A methionine on one of the target's helices lay at the heart of this site, with a leucine and several basic residues nearby and a strand running alongside. The target was the cytotoxic translational repressor of a toxin-antitoxin stability system from Mesorhizobium ephedrae, and the binder was a nanobody. All structures and binding effects were predicted in silico, not measured.

Target sequence: MKEIAYSKAALKALMRMPANTAALIRSKIEQYAREPETLANNVKTLAGMDGVLRLRVGDWRVVFTETGDVVAIIRVAPRGGAYE

Starting nanobody: EVQLQASGGGLVQAGGSLRLSCAASGRTFGIYVMAWFRQAPGKEREFVTAIFLSDGDTSYTDSVKGRFTISRDNAKNTVYLEMNSLKPEDTAVYYCATIRLSSVNGRLAGILSYYWGQGTQVTVSS

Predicted structure:
């Protein structure tokens, strides 16, 4: 299982959303870090942003990078919020 | 495990002020964030404010900006919430919470864990 590191911005976003939504997003991030192939259809590279990926969780998007054994969570935003 | 004691609630008229405190004891090592949430009757618990203990950075929900201030005690695992210009819609049970990161392979990373304290009632009459 890869390490998961959270940015301050991602933590702030998770705190502000409904608790059950935040729990689902955290569980999907952990699933990706453990078994990324199970979420392959939910992950895309962001256009024009080399090395930056997004994970789709319902109406939410998790923007992250992946370097070595670390999944670095940069931003969590609703669809159309931060990068669409 | 960590134990959180929230206090300072009460009944106050609209426009008034209250100061809440939250003391963390027991397993306090590795606490990354201390935060306040609130829950009005029949509503879901919502975020109010947080302070990041490493650098003192803060976050506030929009409805309390300019009215509420979170701060920490220099020598203690204690945070305060100064609530000014209180409105009836601020009426809720206020919960103190902590967020801890687990350490994996010596790095500050892992699964986010929320720990909740008892609530303290704030009632704002019109």
């Amino acid at each position: 299982m890869k390490e998961i590191a959270y940015s301050k911005a991602a933590l702030k976003a998770l705190m502000r959303m409904p608790a059950n939504t935040a729990a689902l997003i955290r569980s999907k991030i952990e699933q990706y870090a453990r078994e990324p192939e199970t979420l392959a259809n939910n992950v895309k590279t962001l256009a024009g942003m080399d090395g930056v990926l997004r994970l789709r969780v319902g109406d939410w998007r998790v923007v992250f990078t992946e370097t070595g054994d670390v999944v670095a969570i940069i931003r969590v935003a609703p669809r159309g919020g931060a990068y669409e | 495990e960590v134990q959180l004691q929230a206090s300072g609630g009460g009944l106050v008229q609209a426009g008034g002020s209250l100061r809440l405190s939250c003391a963390a004891s027991g397993r306090t090592f590795g606490i990354y964030v201390m935060a306040w949430f609130r829950q009005a009757p029949g509503k879901e618990r919502e975020f109010v404010t947080a302070i990041f203990l490493s650098d003192g950075d803060t976050s506030y929900t929009d409805s309390v900006k300019g009215r509420f201030t979170i701060s920490r005690d220099n020598a203690k695992n204690t945070v305060y919430l100064e609530m000014n210009s209180l409105k009836p819609e601020d009426t809720a049970v206020y919960y103190c919470a902590t967020i801890r990161l687990s350490s994996v392979n010596g790095r500050l990373a892992g699964i986010l864990s929320y720990y909740w304290g008892q609530g303290t009632q704030v009632t704002v009459s019109s």

Numbering runs sequentially along each chain, without an antibody scheme. At the start, binder Phe47, Ala50, Phe52 and Ile99 surrounded that methionine, target Met15. CDR2 faced target Lys8 and Lys12, while CDR3 reached the strand at target Glu3 to Tyr6. Each variant was made from, and compared with, the best design so far, called the parent sequence.

## Variant 1: L108Y and A109V

In CDR3, Leu108 had no lasting contact with the target, and Ala109 rested against target Glu3. The L108Y/A109V variant showed improved predicted binding and became the parent sequence.

Tyr108 formed a backbone-to-backbone hydrogen bond with target Tyr6 and lay against target Lys8 and Leu11. Val109 added target Ala5 to the Glu3 contact, although binder Tyr114 eased away from target Arg26. Both new residues suit an extended backbone, so together they may have helped CDR3 pair with the target strand.

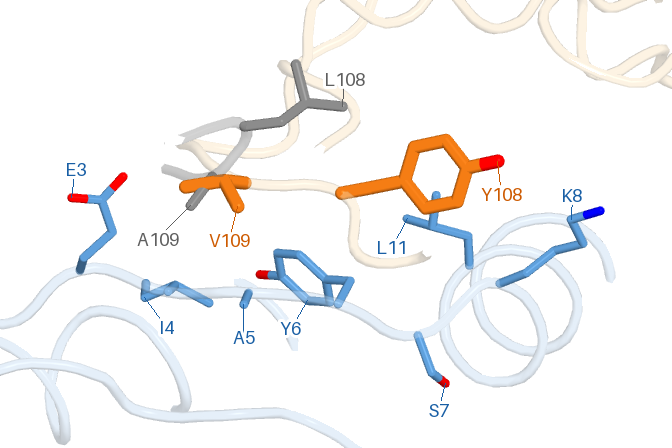
L108Y and A109V near target Glu3 to Lys8 and Leu11, with the old binder overlaid on the new pose, old side chains gray, new ones orange and target residues blue. The close-ups each come from a single predicted structure, whose polar contacts are dashed; the text follows the consensus of the predictions, so the two can differ.

## Variant 2: I31L, L112M and Y114T

Ile31 in CDR1 made no steady contact. In CDR3, Leu112 sat against target Tyr6, Leu11 and Arg26, and Tyr114 grazed target Met15 and Arg26. The predicted effect of I31L, L112M and Y114T on binding was a large reduction.

Met112 kept the same partners, while Leu31 and Thr114 held none. Binder Asp62 lost its salt bridge to target Arg16, and binder Leu101 and Arg107 lost their packing. Perhaps the old side chains had supported the shape of CDR3.

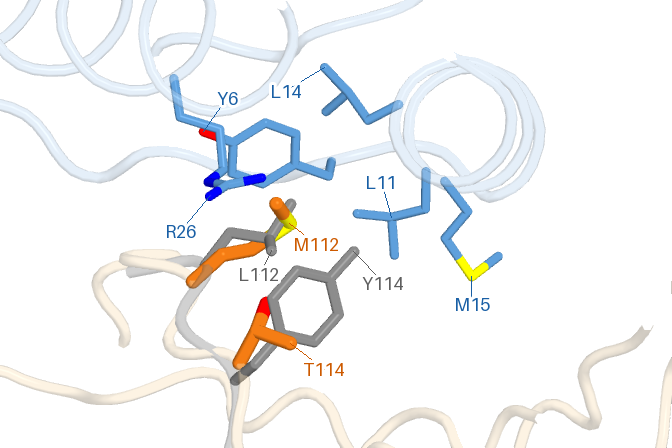
L112M and Y114T beside target Tyr6, Leu11, Leu14, Met15 and Arg26.

## Variant 3: F52Y and Y108P

Phe52 in CDR2 nestled among target Lys8, Leu11, Lys12 and Met15, and Tyr108 was bonded to the target strand. When F52Y and Y108P were introduced, the modelled complex was much weaker.

Tyr52 retained only Lys8, and Pro108 merely brushed the strand. Proline has no backbone NH to donate, and the added hydroxyl at 52 may have fitted poorly on a nonpolar patch. Either could have been costly.

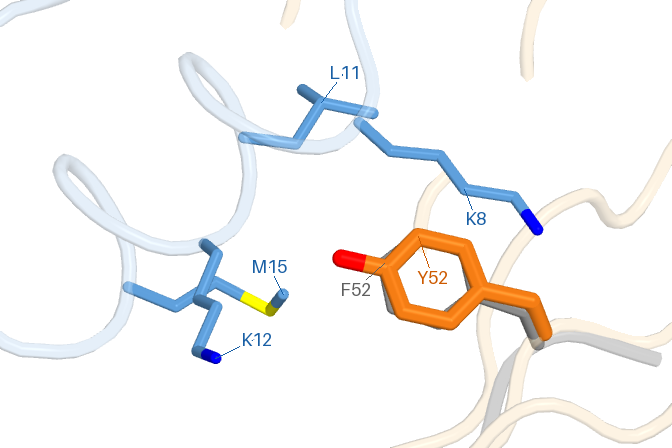
F52Y with target Lys8, Leu11, Lys12 and Met15.

## Variant 4: F52I and G110N

F52I replaced the ring on the target helix, and G110N replaced a CDR3 glycine whose backbone bonded to that of target Ile4. Predicted engagement of the target waned sharply.

The pose shifted. Ile52 reached only target Lys12, and binder Asp57 lost its salt bridge to target Lys8. Asn110 hydrogen-bonded to target Glu3 and touched Ala5, but the Ile4 bond was gone, suggesting that a side chain here disturbed the strand pairing.

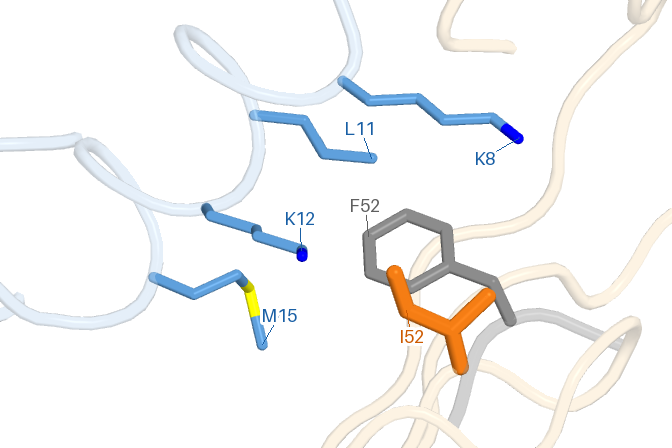
F52I facing target Lys8, Leu11, Lys12 and Met15.

## Variant 5: D55Q and Y114W

Asp55 in CDR2 formed a salt bridge with target Lys8, while Tyr114 only skimmed the target. In this model, D55Q and Y114W appeared to leave the binder worse at binding.

Gln55 kept a hydrogen bond to Lys8, and Trp114 settled against target Met15. A neutral amide attracts lysine less than a carboxylate does, and the added packing may not have covered that loss.

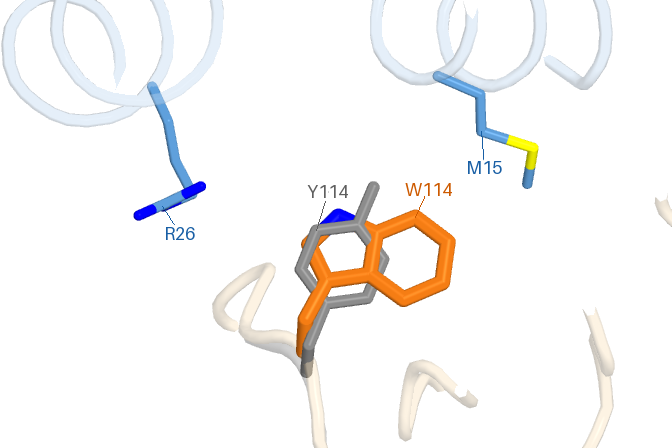
Y114W near target Met15 and Arg26.

## Variant 6: D57N, S59N and G106Q

In CDR2, Asp57 formed salt bridges with target Lys8 and Lys12, and Ser59 leaned on Lys12. Gly106 in CDR3 grazed Lys8. The D57N/S59N/G106Q variant showed greatly reduced predicted binding.

No reliable pose emerged, so new contacts could not be assigned. Removing the charge between the lysines was a plausible cause, as was crowding where small residues had been.

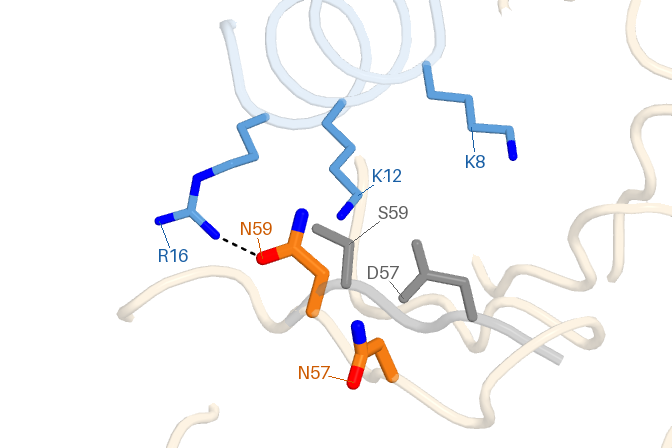
S59N and D57N with target Lys8, Lys12 and Arg16.

## Variant 7: D55S and S59H

These substitutions replaced the acid paired with target Lys8 and the serine beside target Lys12. The computed effect of D55S and S59H on binding was a steep reduction.

Again the placement of the binder was uncertain. Like the previous variant, this one removed a CDR2 charge and enlarged position 59, so the two explanations could not be separated.

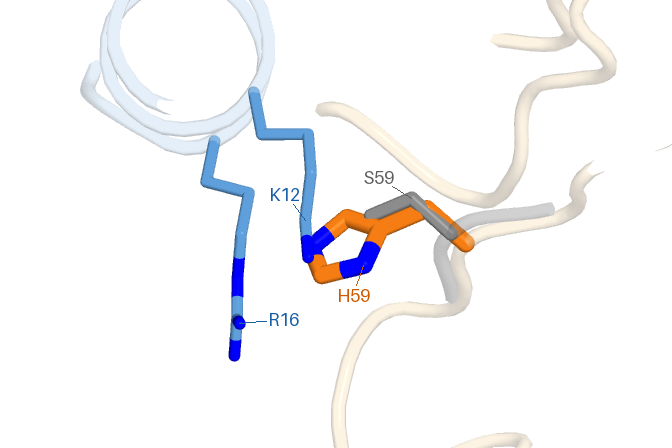
S59H with target Lys12 and Arg16.

## Variant 8: V109F and L112N

Val109 lay on target Glu3 and Ala5, and Leu112 on target Tyr6, Leu11 and Arg26. With V109F and L112N introduced, the predicted complex was weaker.

Phe109 also reached target Ile4, but binder Gly110 lost its backbone bond there. Asn112 held no lasting contact, and binder Ile111 moved from target Glu30 to Tyr6 and Leu11. The loop apparently rearranged, perhaps because a polar amide could not replace leucine's packing.

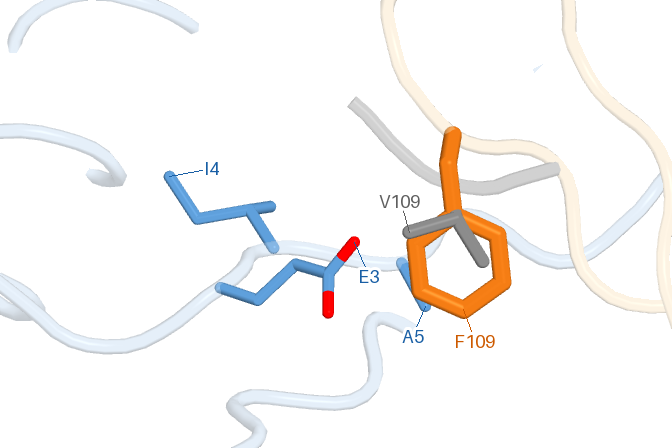
V109F along target Glu3, Ile4 and Ala5.

## Variant 9: V104R and R107F

In CDR3, Val104 had no steady partner and Arg107 rested on target Ala5. Predicted engagement of the target by the V104R/R107F variant intensified, and both substitutions entered the parent sequence.

Arg104 formed a salt bridge with target Glu3. Phe107 spread over target Ala5, Tyr6, Ser7, Ala72 and Ile74. The pair probably matched the strands better, with a positive charge at the acid and a ring on the largely nonpolar surface.

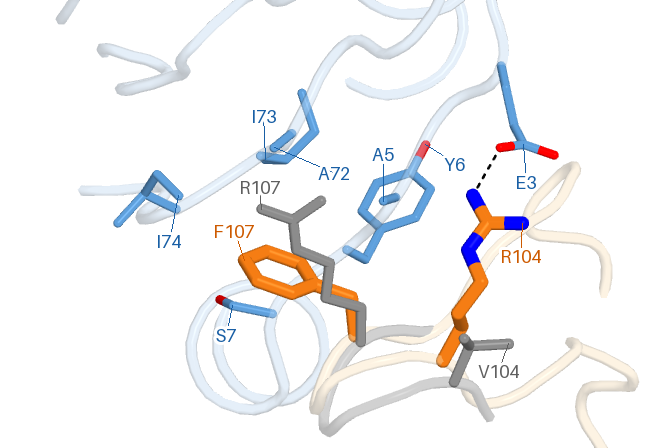
R107F and V104R with target Glu3, Ala5 to Ser7 and Ala72 to Ile74.

## Variant 10: F52I and R104K

Phe52 still covered the target helix around Leu11 and Met15, and Arg104 now paired with target Glu3. In the model, F52I and R104K appeared to make the nanobody a poorer binder.

Ile52 touched only target Lys8, and binder Asp57 and Ser59 lost their packing on the target lysines. Lys104 kept the charge but not the salt bridge, possibly for lack of arginine's reach.

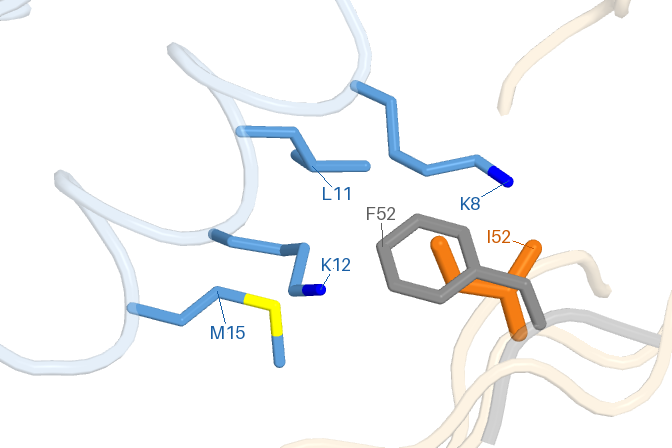
F52I alongside target Lys8, Leu11, Lys12 and Met15.

## Variant 11: I31T, T58W and N105G

Neither Ile31 in CDR1 nor Asn105 in CDR3 held the target, and Thr58 in CDR2 just brushed target Lys12. The I31T/T58W/N105G variant showed improved predicted binding and became the parent sequence.

The only new contact was a backbone hydrogen bond from Trp58 to Lys12, which did not involve the tryptophan ring. Changes in loop shape may have contributed, but the contacts explained little.

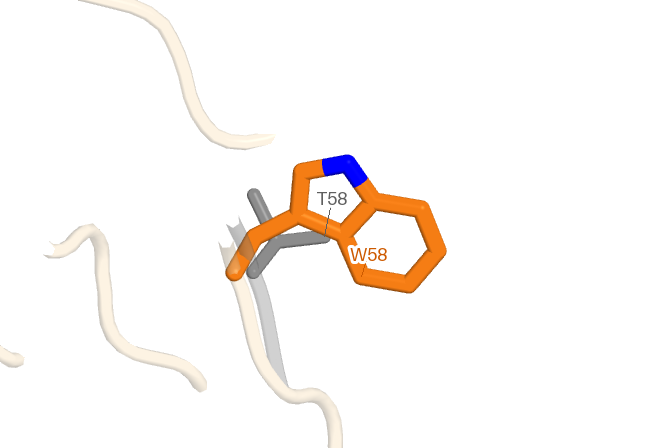
T58W, with no target residue close enough to be drawn.

## Variant 12: F52W, I99W and G106Y

Phe52 and CDR3's Ile99 both touched target Met15, while Gly106 skimmed target Lys8. The predicted effect of F52W, I99W and G106Y was a large reduction in binding.

Trp52 kept target Lys8 and Lys12 but lost Leu11 and Met15, which Trp99 now contacted. Tyr106 made only glancing contact, and binder Val33 left Met15. So much added bulk probably crowded a closely fitting surface.

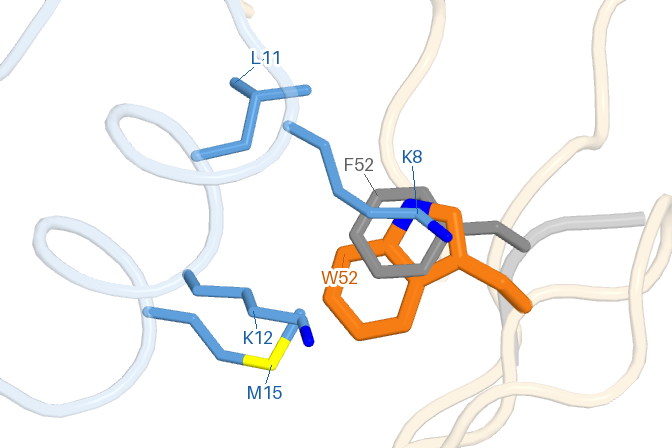
F52W with target Lys8, Leu11, Lys12 and Met15.

## Variant 13: W58T, F107R and Y108G

Trp58 bonded through its backbone to target Lys12, Phe107 covered the target strands, and Tyr108 linked target Tyr6, Lys8 and Leu11. When W58T, F107R and Y108G were introduced, the computed complex was far weaker.

Thr58 only grazed Lys12, and Arg107 and Gly108 scarcely reached target Glu3. The backbone bond to Tyr6 disappeared. Losing both CDR3 rings likely loosened the loop's hold on the strand.

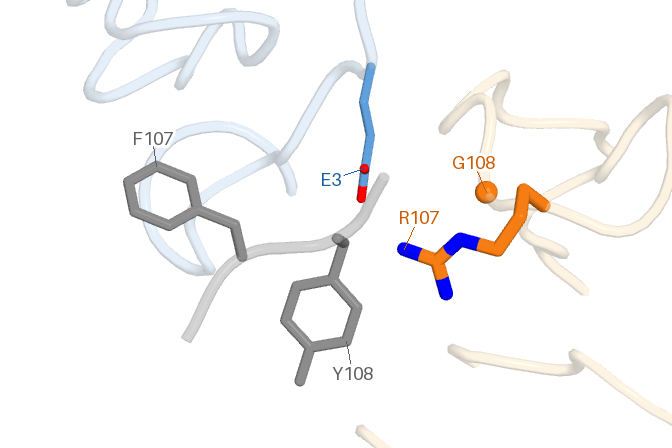
F107R and Y108G near target Glu3, with the old binder overlaid on the new pose.

## Variant 14: F29D, W58T and S103L

Phe29 in CDR1 and Ser103 in CDR3 had no steady target partners, and Trp58 had its backbone bond to target Lys12. Modelled engagement of the target intensified with F29D, W58T and S103L, and all were carried forward.

Asp29 and Leu103 made no lasting contact, and Thr58 gave up the bond, so the contacts did not explain the gain. Trp58 was evidently dispensable here, which pointed to the CDR3 substitutions as the main problem in the previous variant.

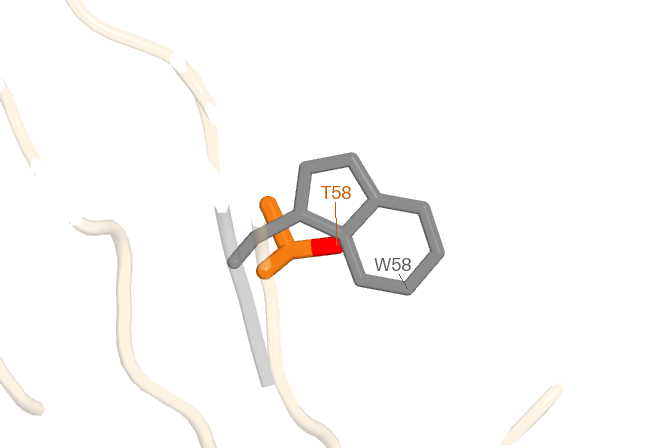
W58T, with no target residue near enough to be shown.

## Variant 15: L101K and Y108H

Leu101 in CDR3 and Tyr108 both lay against target Leu11, and Tyr108 also touched target Lys8. In this model, L101K and Y108H appeared to leave the binder much worse at binding.

Lys101 had no stable contact. His108 kept the backbone bond to target Tyr6 and packed against it, but lost Lys8 and Leu11. Strand pairing alone seemed insufficient once both residues by Leu11 became more polar.

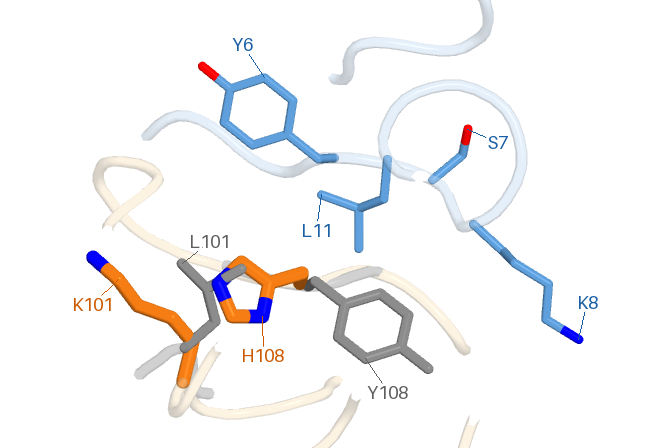
Y108H and L101K with target Tyr6, Ser7, Lys8 and Leu11.

## Variant 16: F52E and F107W

Phe52 occupied its helix patch, and Phe107 lay on target Ala5, Tyr6, Ser7 and Ile74. The F52E/F107W variant showed reduced predicted binding.

Glu52 gained a salt bridge to target Lys8 but gave up Leu11, Lys12 and Met15. Trp107 kept a similar footprint, exchanging target Ile74 for Ala72. The new charge pair probably could not repay the lost nonpolar packing.

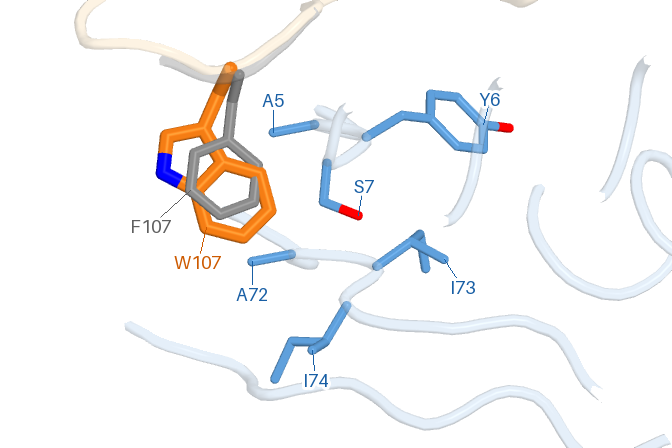
F107W with target Ala5 to Ser7 and Ala72 to Ile74.

## Variant 17: F52Q, F107L and Y114W

Here Phe52 on the helix, Phe107 on the strands and the lightly engaged Tyr114 were all replaced. The predicted effect of F52Q, F107L and Y114W on binding was a large reduction.

Gln52 only brushed the target helix, and Leu107 lost target Ile74. Trp114 again reached target Met15, apparently too little to offset two missing rings.

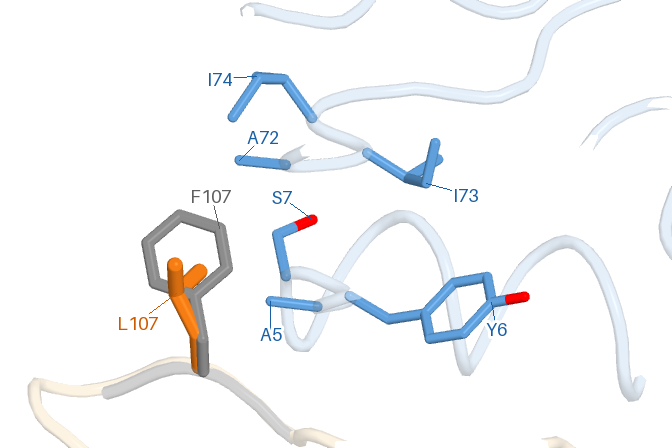
F107L with target Ala5 to Ser7 and Ala72 to Ile74.

## The resulting design

Variant 14 was the best overall, with a confidently modelled interface and far better predicted binding than the start. It carried F29D, I31T, S103L, V104R, N105G, R107F, L108Y and A109V.

Final nanobody: EVQLQASGGGLVQAGGSLRLSCAASGRTDGTYVMAWFRQAPGKEREFVTAIFLSDGDTSYTDSVKGRFTISRDNAKNTVYLEMNSLKPEDTAVYYCATIRLSLRGGFYVGILSYYWGQGTQVTVSS

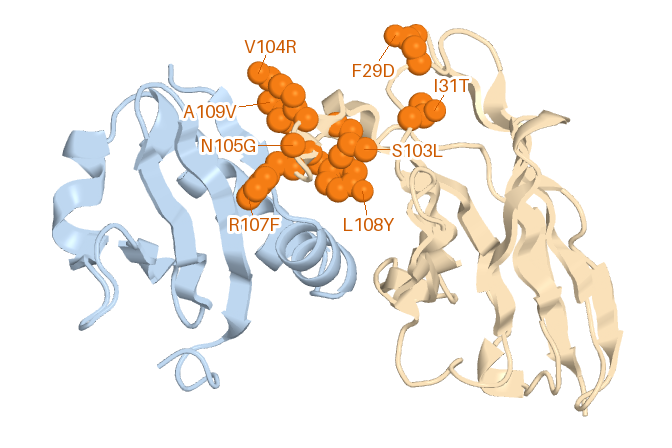
The whole final complex, with the target pale blue, the binder pale orange and side chains that differ from the start as orange spheres.

## What this target wants

Because substitutions always came in groups, the preferences at single positions remained inferences. On the helix, the predictions favored nonpolar cover for target Leu11 and Met15, centered on binder Phe52 and supported by Val33, Phe47, Ala50, Leu101 and Leu112. Every variant that replaced Phe52 fared worse, whether the new residue was larger, smaller or more polar. Around that patch, they favored acids at binder 55, 57 and 62 facing target Lys8, Lys12 and Arg16, with a small serine at 59.

Along the strand, the predictions favored backbone pairing through binder Tyr108 and Gly110, valine at 109, phenylalanine at 107 reaching target Ile74, and arginine at 104 for target Glu3. They disfavored variants that neutralized the CDR2 acids, added bulk around target Met15, put polar residues against target Leu11 or broke the pairing between CDR3 and the target strand.